# Shaping a nanobody against a DUF2442 protein

The target was a small DUF2442 domain-containing protein from the Terrabacteria group of bacteria, and the sequence used may be just one domain of it.

Target sequence: MIPKLFQVKPLEGYRLLLEYSNGEKRILDTSYWLEKPMYQELKNVTLFNTVKISGITVMWVNGQDIAPDDLYEYSLPVAVSVII

Starting nanobody (VHH): QVQLQESGGGLVQAGGSLRLSCAASGTLSDFNNTGWYRQAPGKERELVAGINNGGNTRYADSVKGRFTISRDNAKNTVYLQMNSLKPEDTAVYYCAVGNWFSGSSTDDVDYWGQGTQVTVSS

Co-folded model of the target and the binder:
Amino acid sequence: MIPKLFQVKPLEGYRLLLEYSNGEKRILDTSYWLEKPMYQELKNVTLFNTVKISGITVMWVNGQDIAPDDLYEYSLPVAVSVII
Amino acid sequence: QVQLQESGGGLVQAGGSLRLSCAASGTLSDFNNTGWYRQAPGKERELVAGINNGGNTRYADSVKGRFTISRDNAKNTVYLQMNSLKPEDTAVYYCAVGNWFSGSSTDDVDYWGQGTQVTVSS
Repeated sequence: MIPKLFQVKPLEGYRLLLEYSNGEKRILDTSYWLEKPMYQELKNVTLFNTVKISGITVMWVNGQDIAPDDLYEYSLPVAVSVII
Repeated sequence: QVQLQESGGGLVQAGGSLRLSCAASGTLSDFNNTGWYRQAPGKERELVAGINNGGNTRYADSVKGRFTISRDNAKNTVYLQMNSLKPEDTAVYYCAVGNWFSGSSTDDVDYWGQGTQVTVSS
């Protein structure tokens, strides 16, 4: 069962930091979506940085979103620091 | 701009309950997170509970099962129900609004309330 998305933060390079209710953190590289004509407005960094939680997913101010299952499926777990 | 006012703090014996309220003078839905941090003397401010703009919640491990965060959008108010209080819960509790709540940092909190003292006597 996919945990519930709790918070989102835009990162440099059109990436999203995601944290789920169980404390799991993941990074989504949005390149897959930005190559689609429908999503090309998000290449504007100011627009990209408007991302926020909408229900169980994320949404930008222009009304675009990403399917909740895609957020989890295409994101990668944040690596544990190798310093430890 | 958002202004936050906490209420409901006080002195309570261990095992007791308190309900904190935070009234906001702005639209909370413009932010990803609303919630509560606390700071005990000599300690850093730590996340207690958060609720996002979709209604999903997150709790510090030390309060899970004892504390419940909730929000009333019509009143623009967030609550923290604190049950089974322990002396270790003694702290100033701060209402917070921001884009990212972290257990290890407050850098992304945008607005703080003034704080309300909770004291749990043994």

The site centered on the target's strand from F6 to K9, along with K4 and L5 in the loop before it and the strand residues L17, E19, K52 and I53. All three of the nanobody's binding loops, CDR1 to CDR3, reached this surface. Residues are numbered sequentially along each chain, with no antibody numbering scheme.

All structures and binding effects here came from computation, not experiment. A script chose the mutations, always in the nanobody, and each design was compared with the best one so far, called the template.

## CDR2 and the surface around F6

The first design was N53W+R58H. The nanobody's N53 had rested against the target's I53 and hydrogen-bonded to its backbone, while R58 lay on the target's F6 and formed a salt bridge with E19. The pair was predicted to weaken binding, and no reliable binding pose emerged. Tryptophan may have been too bulky, or histidine a poor substitute for arginine, but the two effects could not be separated.

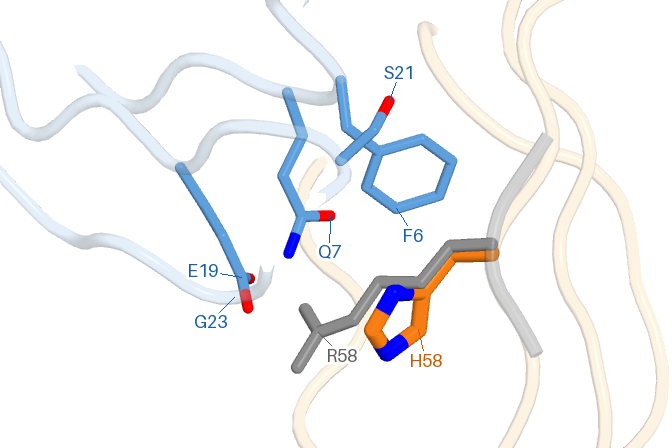
R58H near the target's F6, Q7, E19 and S21, with the old side chain in gray, the new one in orange and target residues in blue. Throughout, dashed lines are the polar contacts of just the one model drawn; some don't hold up in repeat predictions, and the text doesn't count them.

In G54L+T57V+D108N, the nanobody's G54 had only grazed the target's I53 and G55, and T57 had brushed F6. D108, in CDR3, had made a salt bridge with the target's K9. Predicted affinity was lower, and the complex could not be modelled with confidence. Asparagine removed the charge that paired with K9, a plausible cost, though replacing a flexible glycine might also have strained CDR2.

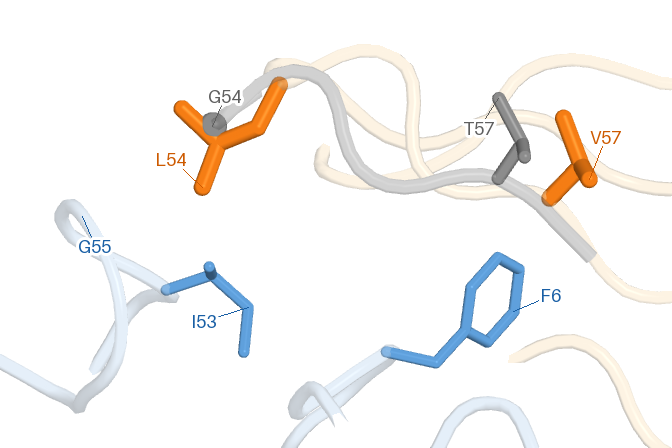
G54L and T57V with the target's F6, I53 and G55.

S29N+T57S changed a CDR1 serine with no lasting target contact and the threonine that brushed the target's F6. Both together were predicted to be tolerated, with no real gain, so the template stayed. N29 still made no steady contact, and S57 lightly touched the target's F6 and S21. Small polar swaps at the margin probably had little to disturb.

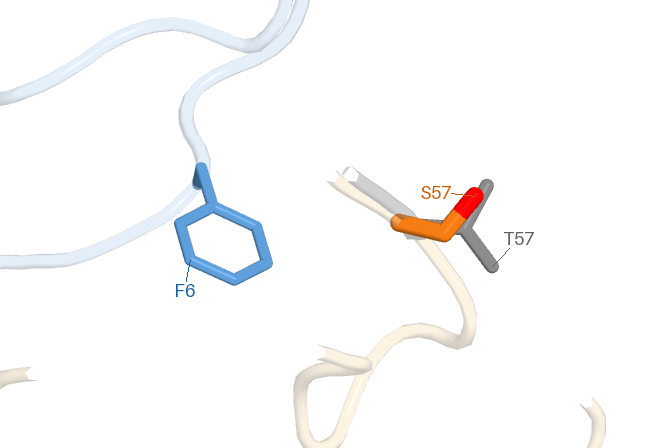
T57S beside the target's F6.

## The strand from F6 to K9

S29Y+R58N+W100Y altered one residue in each loop. S29 had been free of steady contacts, R58 had met the target's F6 and E19, and W100 had spread across its Q7, V8, K9, L17 and E19. This design was predicted to bind more weakly, and its placement on the target was uncertain. Tyrosine offers less ring surface than tryptophan, which may have mattered, but two other mutations came with it.

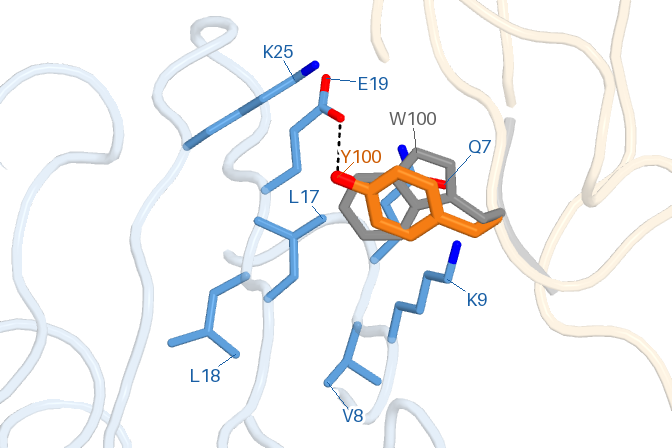
W100Y among target residues including Q7, V8, K9, L17 and E19.

Next came N32F+G54Y+T57I. The nanobody's N32 had hydrogen-bonded to the backbone of the target's V8 and I53 and leaned on K52, while G54 and T57 had made only glancing contacts. The combination was predicted to be severely damaging, and it left no dependable pose. Phenylalanine has no side-chain group to replace those hydrogen bonds, and the added bulk in CDR2 could have compounded the loss.

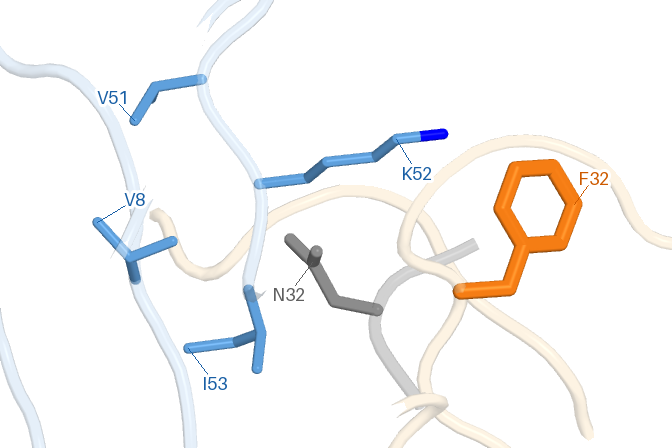
N32F laid onto the earlier design's pose, with the target's V8, V51, K52 and I53.

W100Q, on its own, replaced the tryptophan that covered the target's Q7 to K9, L17 and E19. Predicted affinity was far lower. No trustworthy pose remained to inspect, but here the loss belonged to a single position. A broad, rigid ring can cover both hydrophobic residues and the carbon stems of polar ones, and a slim, polar glutamine probably could not.

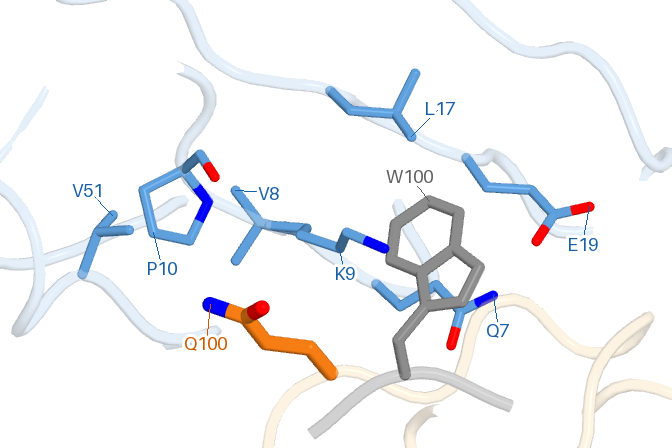
W100Q laid onto the earlier design's pose, with target residues including Q7, V8, K9, L17 and E19.

In N33V+R58Y+F101W, two of the old residues had hydrogen-bonded to the target's Q7: N33, and F101 through its backbone. R58 had held its contacts with F6 and E19. The trio was predicted to destabilize the complex, with no convincing arrangement of the two proteins. A branched valine or either larger ring might have fitted poorly, and none could be singled out.

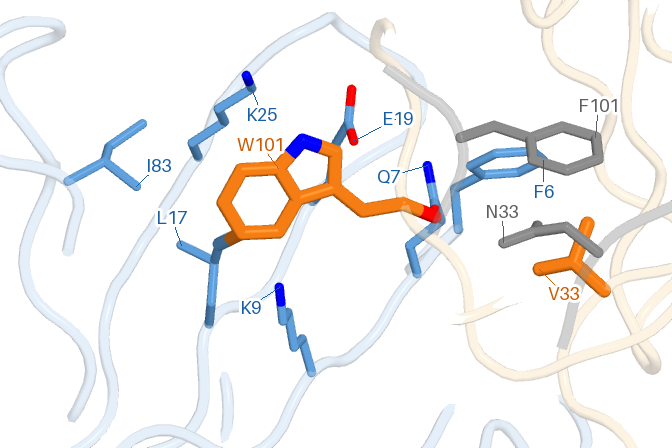
F101W and N33V near target residues including F6, Q7, K9, L17 and E19.

N32Q+R58L+G103A changed the asparagine bonded to the target's V8 and I53 backbone, the arginine on F6 and E19, and a CDR3 glycine with no stable contact. This design was predicted to bind more tightly and became the template. Q32 kept both backbone hydrogen bonds and the contact with K52, while A103 stayed clear of the target. L58 gave up the salt bridge and nestled against the target's F6 and S21.

The E19 salt bridge was therefore dispensable in this combination. Exposed charge pairs compete with water, and leucine may have made a better partner for the F6 ring, although the gain could not be assigned to one mutation.

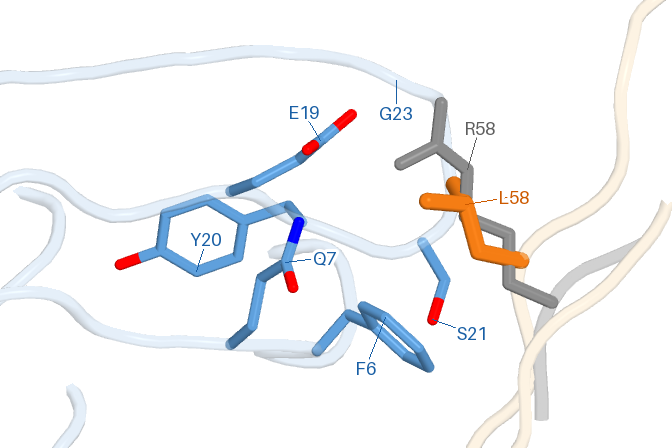
R58L with target residues including F6, E19 and S21.

## Backbone contacts and the rim

In the new template, the nanobody's T57 used its backbone to hydrogen-bond to the target's S21. T57N left predicted affinity about the same and was not kept. N57 made the same bond, as might be expected for a contact that did not run through the side chain.

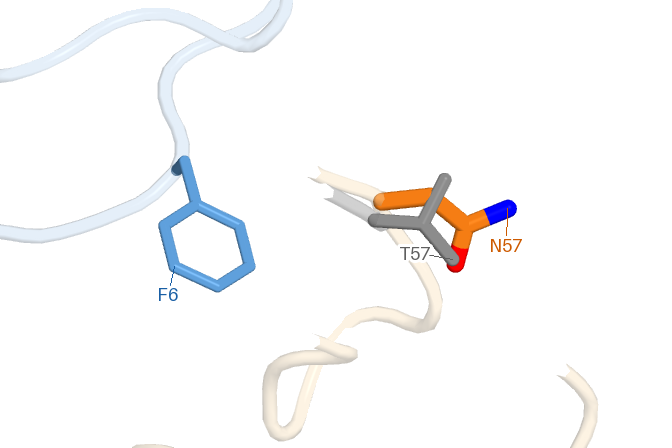
T57N beside the target's F6.

F101S changed another residue that bonded through its backbone, this time to the target's Q7. It was predicted to weaken binding greatly, and the nanobody no longer had a well-defined position. The contacts did not explain this, since serine has the same backbone groups. Perhaps the phenyl ring supported the shape of CDR3 and so helped position W100.

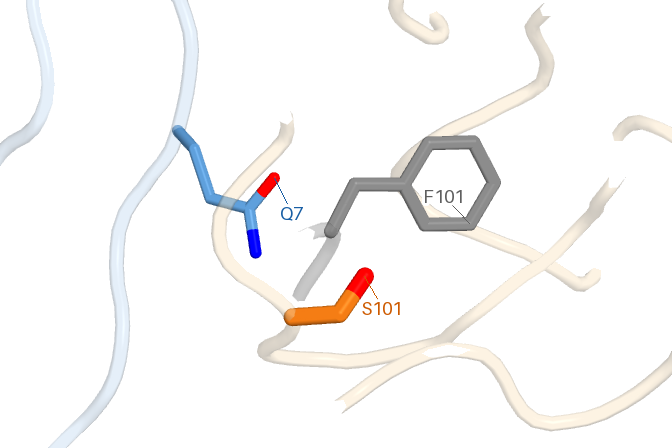
F101S next to the target's Q7.

D30E lengthened a CDR1 residue whose backbone had hydrogen-bonded to the target's K52. Predicted binding was essentially unchanged, and the template was retained. E30 only skimmed K52, suggesting that the original bond contributed little.

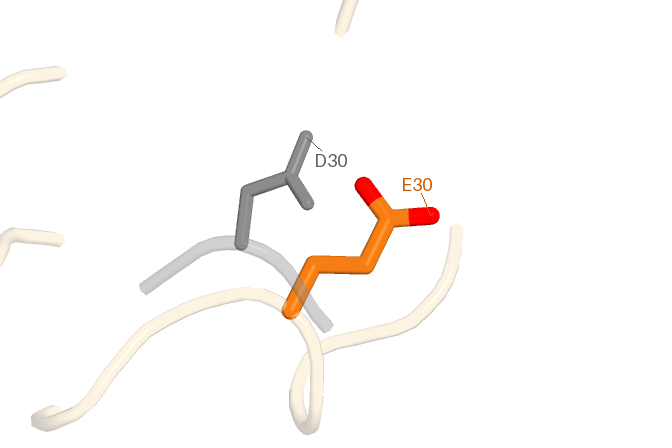
D30E, with no target residue close enough to be drawn.

I51T+T57N+N99G involved the nanobody's I51, which had grazed the target's F6; T57, with its backbone bond to S21; and N99, which had hydrogen-bonded to K52. The design was predicted to bind more weakly. Positions 51 and 57 kept their contacts, but G99 lost the K52 bond and only brushed the target's Q7 and V8. The nanobody's Q32 also shifted its packing from K52 to Q7 and I53.

Because T57N alone had been neutral, suspicion fell on the other two mutations. Losing contact with K52 may have hurt, as may shrinking an isoleucine that usually supports the nanobody's fold.

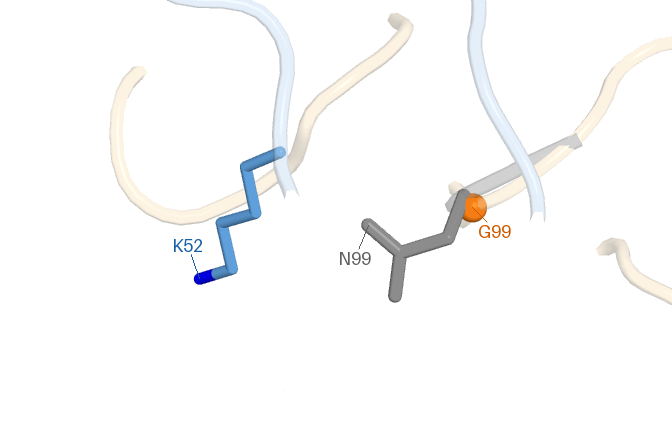
N99G beside the target's K52.

## Around F6, K9 and I53

N33L replaced a CDR1 asparagine that now lay against the target's F6 and hydrogen-bonded to Q7. The mutation was predicted to strengthen binding, and it was carried forward. L33 packed against both F6 and Q7. Its hydrophobic contact apparently outweighed the loss of two hydrogen bonds, the one to Q7 and the one from the nanobody's Q32 to the target's V8 backbone. Valine here had been part of a weaker design, but its companion mutations prevented a direct comparison.

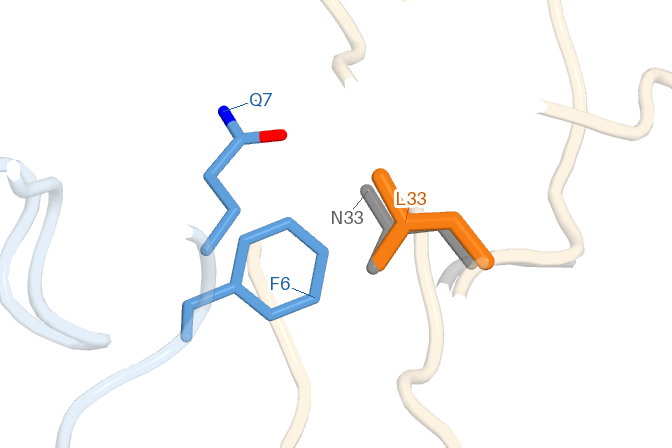
N33L with the target's F6 and Q7.

S104G removed a CDR3 side chain that had no persistent contact with the target. It was predicted to be tolerated, without improving on the template. The glycine made no steady contact either, so the interface probably had little at stake here.

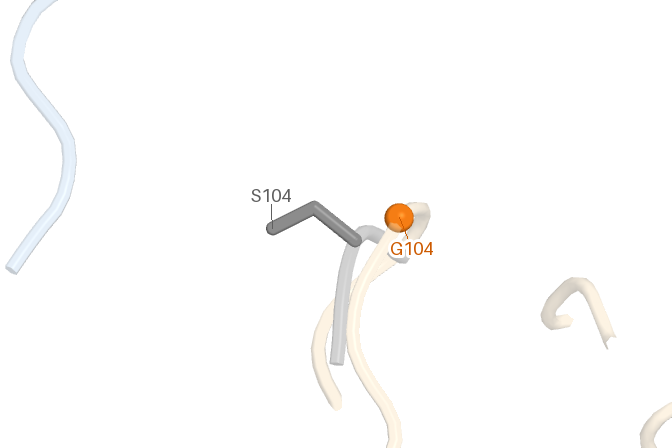
S104G, with no target residue near enough to show.

N52Q added one methylene group to a CDR2 residue that sat against the target's F6 and hydrogen-bonded to its backbone. Predicted affinity was much lower. Q52 still touched F6, but its hydrogen bond went to the backbone of the target's L5 instead. This position seemed to need asparagine's exact reach, whereas the same lengthening had been accommodated at nanobody position 32.

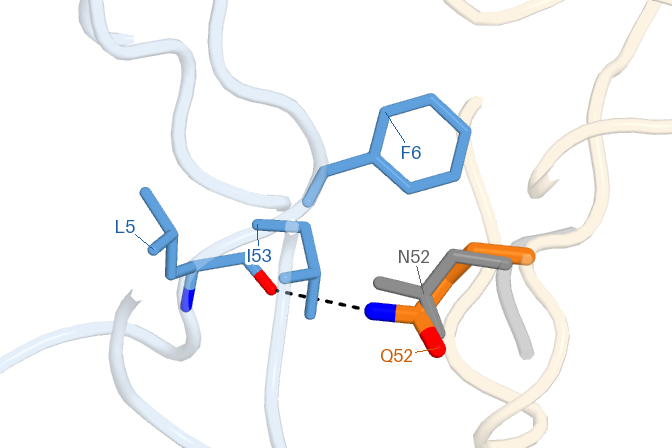
N52Q with the target's L5, F6 and I53.

N53V+D108E changed the nanobody's N53, which by this point had no consistent target contact, and D108, the salt-bridge partner of the target's K9. The pair was predicted to stabilize the complex and became the template. V53 lightly touched the target's I53, while E108 kept the salt bridge and also packed against K9. Glutamate's extra length may have let it lie along the lysine, but valine could have contributed too.

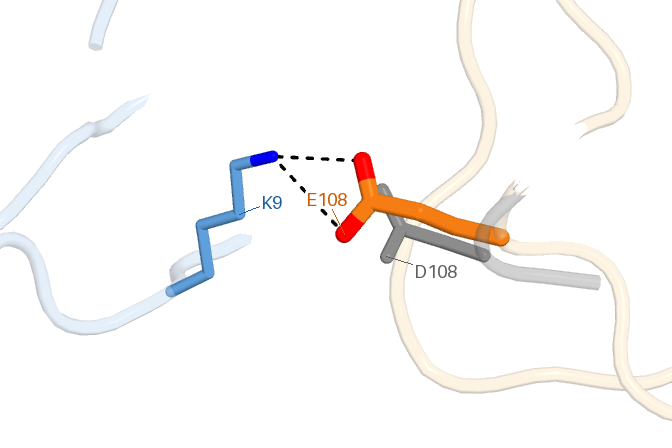
D108E beside the target's K9.

S104G was then tried on this template, where the serine again had no lasting target contact. Predicted affinity hardly moved, and the mutation was left out. G104 likewise stayed off the target, consistent with a position outside the interface.

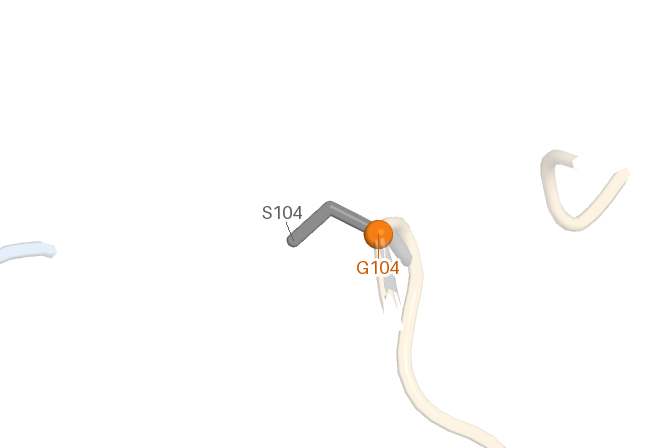
S104G in this template, with no target residue close enough to be drawn.

## What the target wants from a binder

The best design carried N32Q+N33L+N53V+R58L+G103A+D108E. It was predicted to bind far more tightly than the starting nanobody, with a confidently modelled interface.

Final sequence: QVQLQESGGGLVQAGGSLRLSCAASGTLSDFQLTGWYRQAPGKERELVAGINVGGNTLYADSVKGRFTISRDNAKNTVYLQMNSLKPEDTAVYYCAVGNWFSASSTDEVDYWGQGTQVTVSS

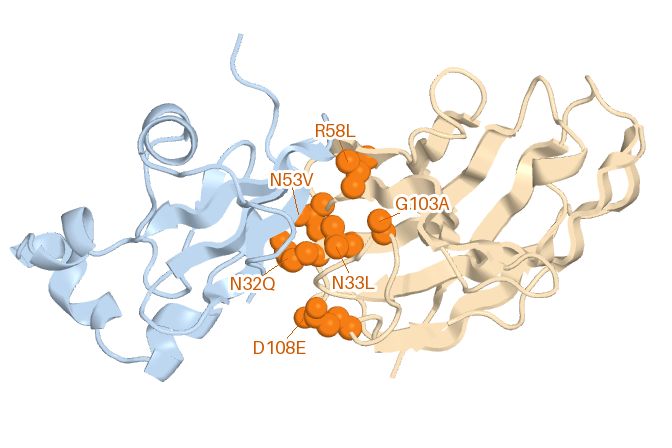
The whole final complex, with the target in pale blue, the nanobody in pale orange and the side chains that differ from the start as orange spheres.

The predictions favored hydrophobic cover over the target's F6 to K9 strand. Leucines at nanobody positions 33 and 58 lay against F6, with the clearest evidence for 33, and W100 spanned the target's Q7, V8, K9 and L17. Phenylalanine was worth keeping at nanobody position 101, although its only evident contact was through the backbone.

They also favored well-placed polar groups around that cover. The nanobody's N52 bonded to the target's F6 backbone and Q32 to the I53 backbone. N56, never mutated, bonded to the K4 and L5 backbone and to S21, which also met the backbone of the nanobody's T57. An acidic residue at nanobody position 108 suited the target's K9, with glutamate in the best design, while a charged partner for E19 was not required.

The changes most clearly disfavored in the nanobody were trading the rings at 100 or 101 for smaller polar side chains and lengthening N52. Bulky residues at 32, 53 or 54 and loss of the side chain at 99 also appeared in designs predicted to be weaker, though only alongside other mutations. Modest swaps at 29, 30, 57 and 104 made little predicted difference.